Designing a minibinder against aspartate kinase

A methionine, with its long and flexible nonpolar side chain, sits among lysines in a helix near the end of the target chain. The target is aspartate kinase from Flavobacteriales, possibly just one domain of it, and the binder is a helical protein of 94 residues.

Target sequence: MDQKTITLNKGEYVFCSIKDINDINMIDIVSSFKESEGYSIIISKEEAIKNSLHFYFVSAWITLEINSSLDSIGLTSAFSKELTEAGISCNVLAGYHHDHIFVPYHKKAKAMKILGDLFTSKK

Starting binder: SLSPEEKAKKFRELAKGRKKELEAILKSGKKIDKDEIDEAKEAADEVIDFYEDLAEEKAEDPSEEFSQSDLELMEASMDDFLDVYEQFMAKANQ

Modelled complex:
Amino acid sequence: MDQKTITLNKGEYVFCSIKDINDINMIDIVSSFKESEGYSIIISKEEAIKNSLHFYFVSAWITLEINSSLDSIGLTSAFSKELTEAGISCNVLAGYHHDHIFVPYHKKAKAMKILGDLFTSKK
Amino acid sequence: SLSPEEKAKKFRELAKGRKKELEAILKSGKKIDKDEIDEAKEAADEVIDFYEDLAEEKAEDPSEEFSQSDLELMEASMDDFLDVYEQFMAKANQ
């Protein structure tokens, strides 16, 4: 019970492109990445709508709770492979403390089961 | 053919029943064997596939839309089941 290895974060999240990072309150931005077209951001669907931001699809945010002391890079690669083999597209974000995976919102339950089962099979 | 309300109720009953089966094994305190692990994985597939099948039916026929209340109850039942499933699989690996 205390040993969660993966977490499904509440809410719906979207990828948007903005020209000026200052146009959006930083506290609302889950992630930003500078590209030649501007900033790629991840933000809640609710906040994207409030800011009249365009998005194509809605994602679920999954956090891999395993700390960096494990072989997290190899594990994330295995996760991406299993999700892809099940027909689930994913976007991987490497954080300082954790890796994160974004999947189509309507596939969140299937993705969580695949990831959870993979953890148990690795042991 | 079942109405959306009846399908939502049937899903919640399935998820709740499978959750209780896993909880009973957890409460037993006994080591979880390979057959029980396989059965738990099959139960999880059944619950998830039922939910995803309902989502596909909605996309195919707008008259199959669920009320907001039913959607919330189905999501809660799914979350409750998956939480117990994760606990079960964590214990199975001890």

Every structure and outcome described here comes from computation, and none has been measured. Each variant is made from the best design so far and compared with it, and all swaps are in the binder.

1. What happens with D83A/E86I, which replaces two acidic residues in the binder's third helix? The starting design cannot be placed reliably on the target, so neither has known contacts. Predicted affinity increases greatly, and this variant becomes the best design so far. Ile86 lies against the target's Ile6 and Met112, while Ala83 has no lasting contact. Covering that nonpolar patch with a nonpolar side chain is the likely benefit, though the two swaps are not tested separately.

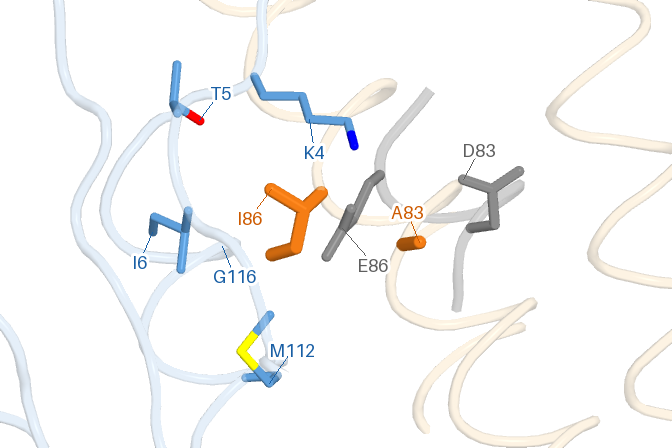
Swaps D83A/E86I near the target's Ile6, Met112 and Gly116, with old side chains in gray, new ones in orange and target residues in blue. In every panel, a dashed line is a polar contact in that particular model; the text counts only contacts that most of the models share.

2. How does K41L/I86E fare? Lys41, in the binder's second helix, rests against the target's Asp117, and Ile86 against its Ile6 and Met112. The pair is predicted to destabilize the complex severely and is dropped. The binder no longer has a dependable position on the target. Glutamate probably suits the nonpolar patch poorly, as the starting design also suggests, but losing a positive charge beside Asp117 may contribute.

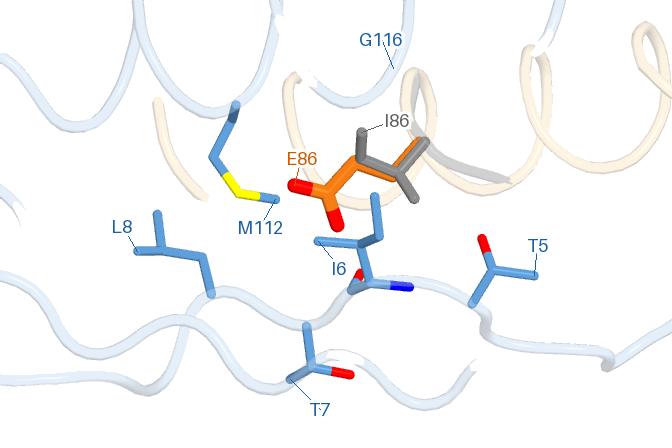
Swap I86E, overlaid on the earlier design's pose, near the target's Ile6, Leu8 and Met112.

3. What does A44H do in the second helix, where the binder's small Ala44 touches the target's Lys113? It is expected to hurt badly, so alanine stays. His44 contacts the target's Lys113 and Ala109 and hydrogen-bonds to the Ala109 backbone. Meanwhile the binder's Ile48 loses Lys113, Met78 loses Ala109, and Tyr85 loses its hydrogen bond to Asp117. The ring seems too large for this spot, making its own contacts at its neighbors' expense.

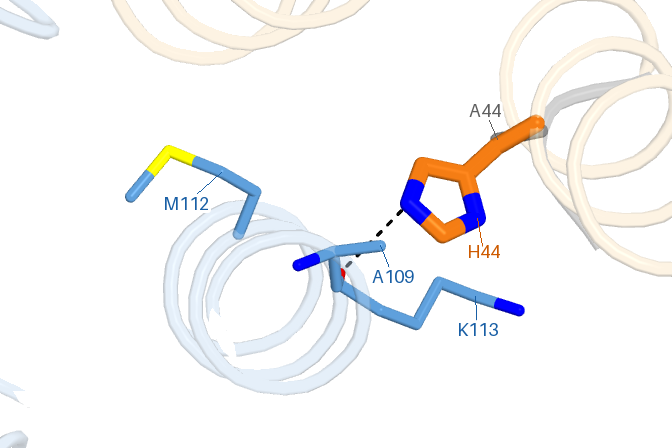
Swap A44H beside the target's Ala109, Met112 and Lys113.

4. What follows from L26E/Y85A? Leu26, in the binder's first helix, has no regular contact with the target, while Tyr85, in the third, leans on the target's Lys113 and hydrogen-bonds to its Asp117. Predicted affinity decreases sharply, and neither swap is kept. No reliable arrangement of the complex emerges. Alanine cannot replace the surface of the tyrosine ring, which may explain this, although a charge at position 26 could also disturb the binder's own fold.

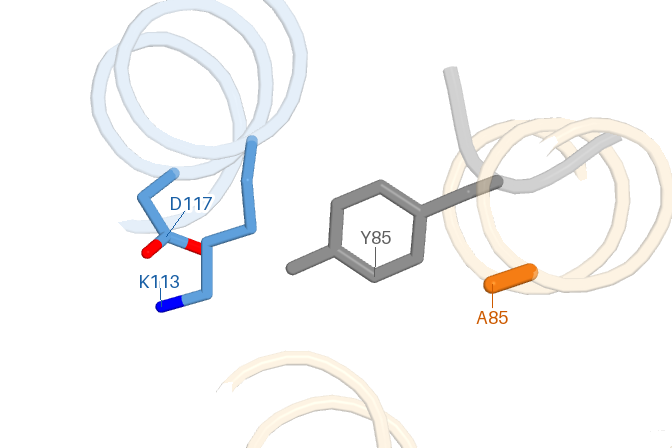
Swap Y85A near the target's Lys113 and Asp117.

5. How does the complex respond to L26S/L82Y? The binder's Leu26 is clear of the target, and its Leu82, in the third helix, sits against the target's Ala109 and Met112. This variant is predicted to destabilize the complex greatly and is set aside. Tyr82 touches the target's Met112 and Lys113 and hydrogen-bonds to the Met112 backbone, but the binder shifts. Its Asp49 and Glu52 gain salt bridges to the target's Lys110 and Lys107, while Asp79 loses its bridge to Lys108 and Ile86 leaves Met112. The bulky ring probably forces the move, though Ser26, still out of contact, may share the blame.

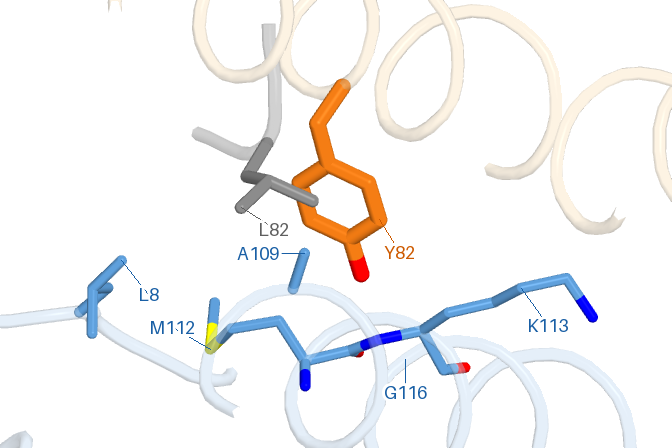
Swap L82Y among the target's Leu8, Ala109, Met112 and Lys113.

6. What is the effect of K27Q/E75K? The binder's Lys27, in the first helix, has no stable target contact. Its Glu75, in the third, touches and hydrogen-bonds to the target's Tyr105 and forms a salt bridge with Lys108. Predicted affinity decreases, and the pair is not adopted. Lys75 retains the Tyr105 interactions but loses the salt bridge, and Gln27 stays away from the target. Placing one positive charge near another is the likeliest cost.

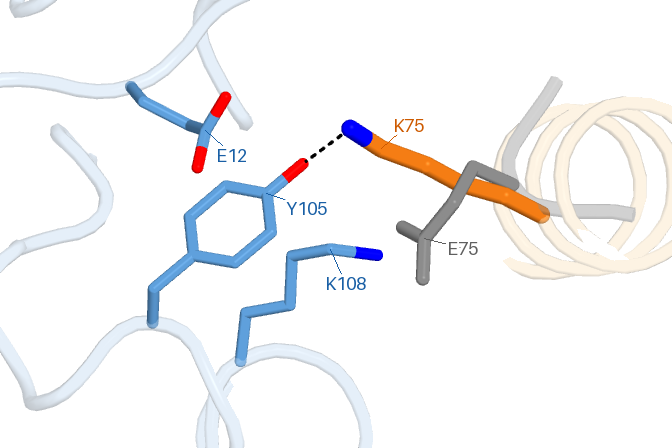
Swap E75K near the target's Glu12, Tyr105 and Lys108.

7. What comes of I48L/E75N? The binder's Ile48, in the second helix, covers the target's Ala109 and Lys113, and Glu75 engages its Tyr105 and Lys108. Predicted affinity is about unchanged, so the best design so far stands. Leu48 keeps the isoleucine's contacts and also reaches the target's Lys110. Asn75 gives up Tyr105 and trades the salt bridge for a hydrogen bond to Lys108. Both swaps may be tolerated, or extra packing, including new contacts by the binder's Leu82, Tyr85 and Met89, may offset a loss at position 75.

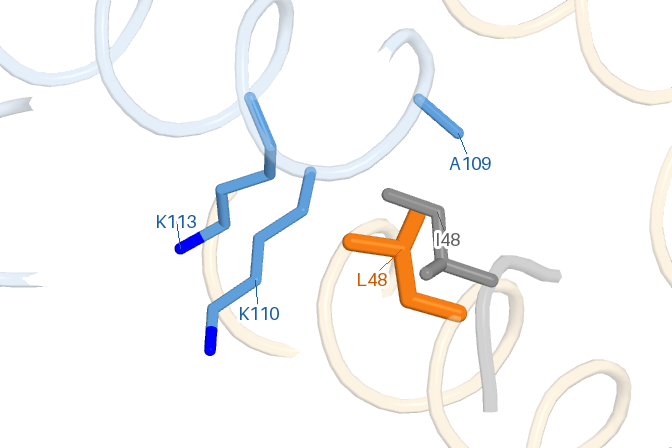
Swap I48L beside the target's Ala109, Lys110 and Lys113.

8. What about N93A, near the end of the third helix? The binder's Asn93 touches the target's Phe119 and hydrogen-bonds to its backbone. The swap is predicted to stabilize the complex and is carried forward. Ala93 still touches Phe119, without the hydrogen bond, and the binder's Met89 and Ala90 now meet that residue too. A small, helix-favoring side chain apparently lets this end of the binder settle against the aromatic ring.

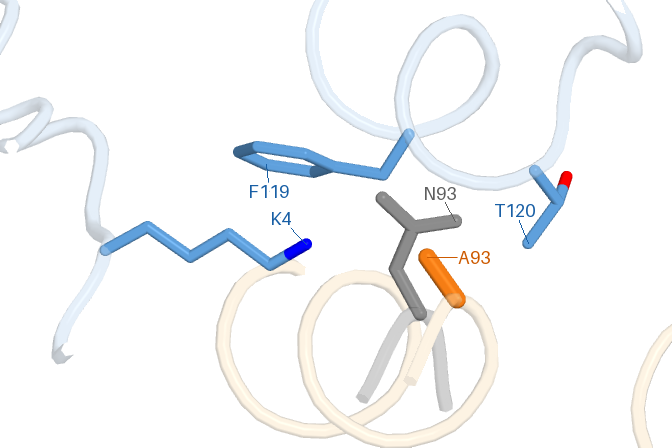
Swap N93A near the target's Lys4, Phe119 and Thr120.

9. How does L82R affect the interface, given that the binder's Leu82 lies on the target's Ala109 and Met112? It is expected to hurt a great deal, and leucine remains. Arg82 keeps Met112 but exchanges Ala109 for the target's Leu8. The binder also loses the Glu75 hydrogen bond to Tyr105, the Asp79 salt bridge to Lys108 and the Met89 contact with Phe119. A long, charged side chain probably fits this nonpolar spot poorly. Together with the tyrosine variant, this suggests little room beyond a leucine.

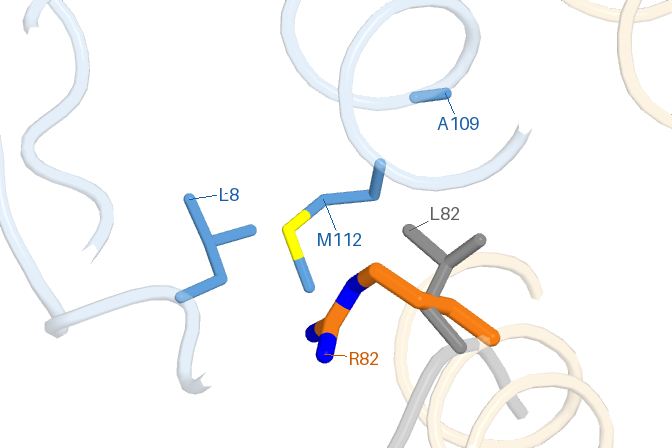
Swap L82R among the target's Leu8, Ala109 and Met112.

10. Where does E52Y/D70E lead? The binder's Glu52, in the second helix, only grazes the target's Lys110, and Asp70, in the third, makes no consistent contact. Predicted affinity increases, and both swaps enter the best design so far. Tyr52 spreads across the target's His106, Ala109 and Lys110 and hydrogen-bonds to the His106 backbone, while Glu70 stays off the target. Tyrosine is the more plausible source of the gain, since it offers both a broad ring and a hydroxyl, but it is not tested alone.

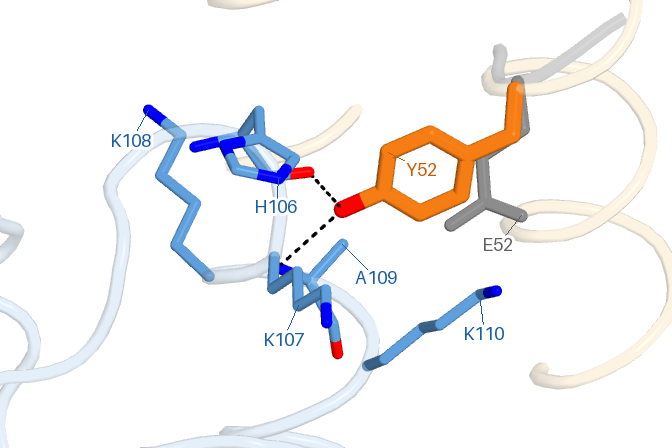
Swap E52Y beside the target's His106, Ala109 and Lys110.

11. What does K41I/M78I change? The binder's Lys41 lies along the target's Asp117 and hydrogen-bonds to Thr120, and its Met78, in the third helix, touches the target's Ala109. The pair is predicted to destabilize the complex and is discarded. Ile78 keeps Ala109, but Ile41 merely brushes Lys113, Asp117 and Thr120, and the binder's Tyr52 no longer rests against His106. Isoleucine probably lacks the reach and polar tip that suit position 41, although the swap at 78 could matter too.

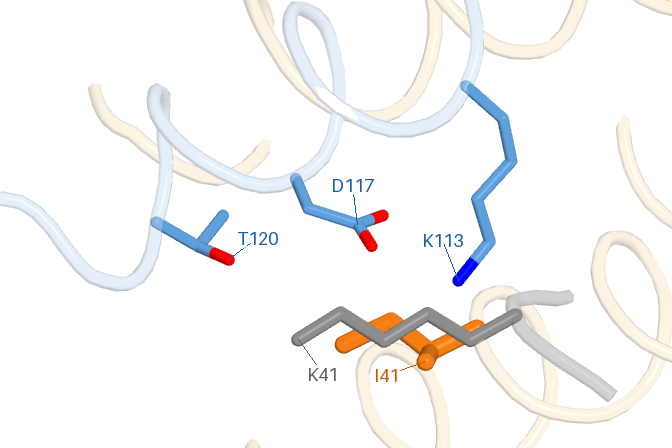
Swap K41I near the target's Lys113, Asp117 and Thr120.

12. What happens when I86Y puts an aromatic ring where the binder's Ile86 meets the target's Ile6 and Met112? Predicted affinity decreases steeply, so isoleucine is retained. The binder can no longer be positioned with any certainty, leaving no new contacts to inspect. A reasonable inference is that tyrosine is too bulky for this space.

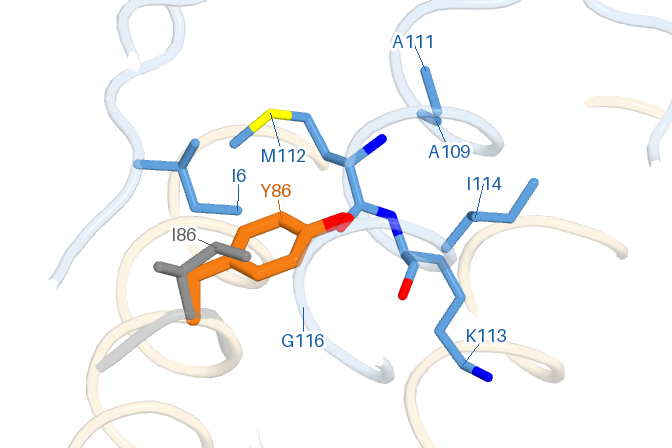
Swap I86Y, overlaid on the earlier design's pose, near the target's Ile6, Met112 and Gly116.

13. How does D79E/Y85W compare? In the third helix, the binder's Asp79 forms a salt bridge with the target's Lys108, and Tyr85 touches Lys113 and hydrogen-bonds to Asp117. The variant is expected neither to help nor to hurt appreciably, and it is not taken forward. Glu79 preserves the bridge and adds the target's Leu8. Trp85 lies on its Lys113 and Gly116 without the hydrogen bond. An acid at 79 and a large ring at 85 may be enough, though opposing effects could be cancelling.

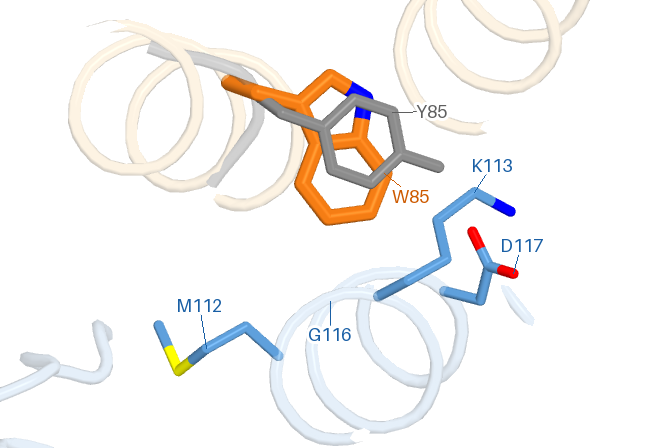
Swap Y85W beside the target's Lys113, Gly116 and Asp117.

14. What results from Y52Q/I86Q? The binder's Tyr52 covers the target's His106, Ala109 and Lys110 and bonds to the His106 backbone, while Ile86 contacts its Ile6 and Met112. These swaps are predicted to destabilize the complex heavily, and both are dropped. Gln52 makes only glancing contact with His106 and Lys110. Gln86 touches Met112 and hydrogen-bonds to its backbone but loses Ile6. Nonpolar coverage shrinks in both places, and either loss could drive the result.

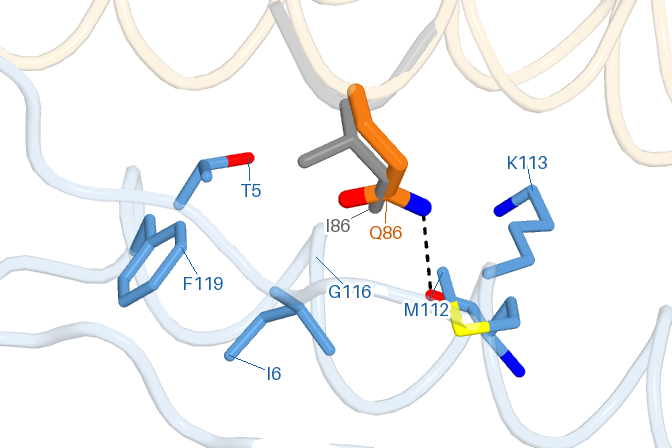
Swap I86Q near the target's Ile6, Met112 and Phe119.

15. What does I48Y do where the binder's Ile48 rests on the target's Ala109 and Lys113? It is expected to hurt and is left behind. Tyr48 contacts the target's Lys110 and Lys113 but not Ala109. The binder's Tyr52, one helical turn away, loses its hold on His106, and Lys41 parts from Asp117. The ring likely crowds a position that suits the smaller isoleucine and apparently accepts leucine.

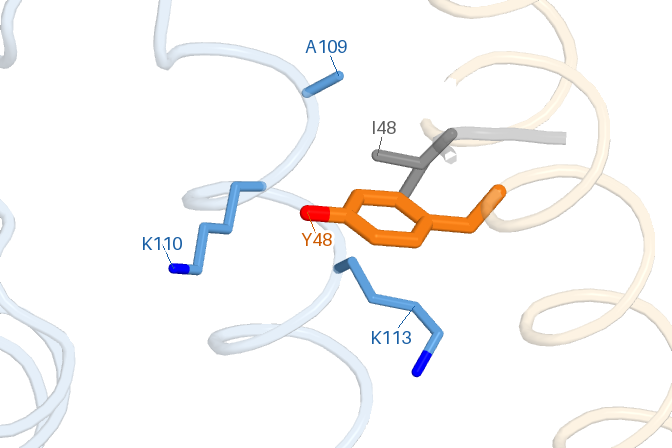
Swap I48Y beside the target's Ala109, Lys110 and Lys113.

16. How does A93H fare, with the binder's Ala93 touching the target's Phe119? Predicted affinity decreases, and alanine stays. His93 keeps the contact and adds a hydrogen bond to the Phe119 backbone, so the contacts alone do not explain the decline. Asparagine makes that bond too and also trails alanine, suggesting that small size or helix preference counts for more here.

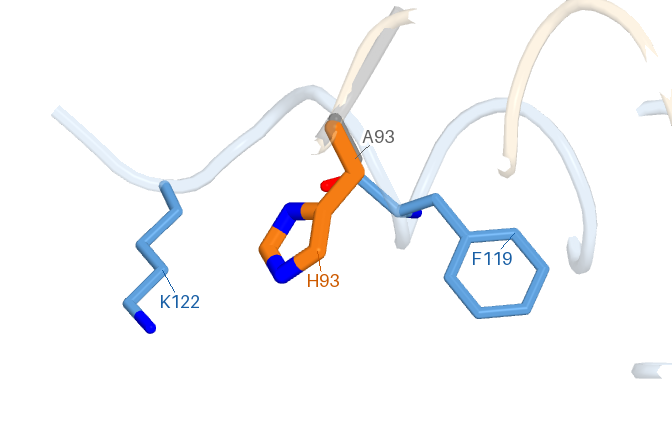
Swap A93H near the target's Phe119 and Lys122.

17. What about I86L, which replaces the binder's isoleucine against the target's Ile6 and Met112 with its isomer? The swap is predicted to destabilize the complex and is not kept. Leu86 holds both contacts and also reaches the target's Gly116 and Phe119, so no missing contact accounts for the result. Isoleucine branches closer to the backbone, and that shape may simply fit better.

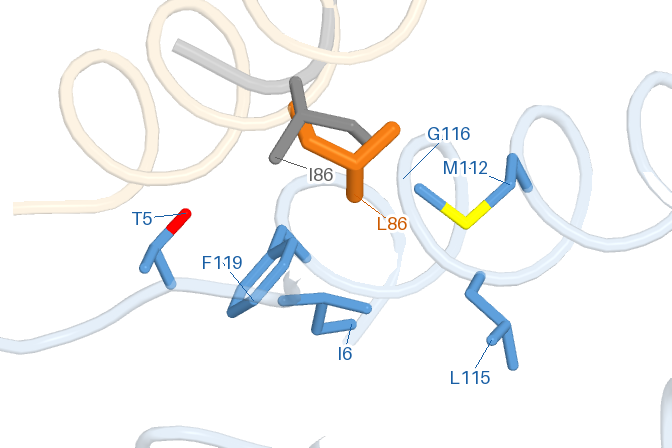
Swap I86L among the target's Ile6, Met112, Gly116 and Phe119.

The best design overall is variant 10, which carries E52Y/D70E/D83A/E86I/N93A. Its predicted affinity is far higher than that of the starting design, and its interface is modelled with confidence.

Final binder: SLSPEEKAKKFRELAKGRKKELEAILKSGKKIDKDEIDEAKEAADEVIDFYYDLAEEKAEDPSEEFSQSELELMEASMDDFLAVYIQFMAKAAQ

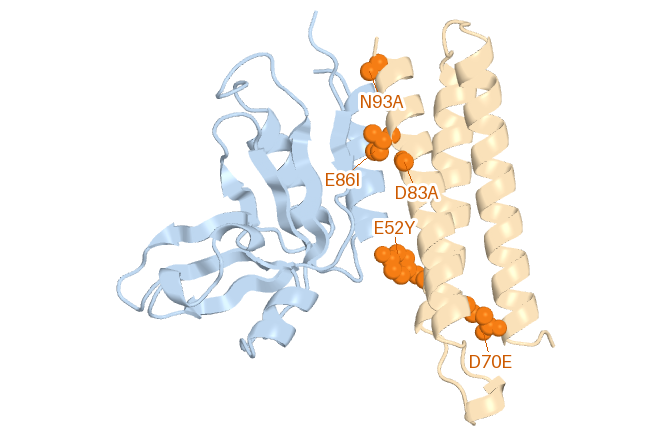
The whole final complex, with the target in pale blue, the binder in pale orange and side chains that differ from the start as orange spheres.

The predictions favor a binder that lays two helices along the target's helix from Lys108 to Thr120, with closely fitted nonpolar side chains at the center. On the binder, that means isoleucine at 86 against the target's Ile6 and Met112, leucine at 82 against Ala109 and Met112, and isoleucine or perhaps leucine at 48 against Ala109 and Lys113. Alanine is preferred at 44, opposite Lys113, and at 93, opposite Phe119.

Around this center, with less certainty because the swaps come in pairs, the predictions favor binder rings at 52, where tyrosine reaches the target's His106, and at 85, over its Lys113. They also favor lysine at 41 beside the target's Asp117 and Thr120, and acids at 75 and 79 facing its Lys108, though asparagine may serve at 75. They argue against bulky rings at 44, 48, 82 and 86, charged or polar side chains at 82 and 86, and a positive charge at 75. An added hydrogen bond to the target's backbone is not expected to make up for a poor fit.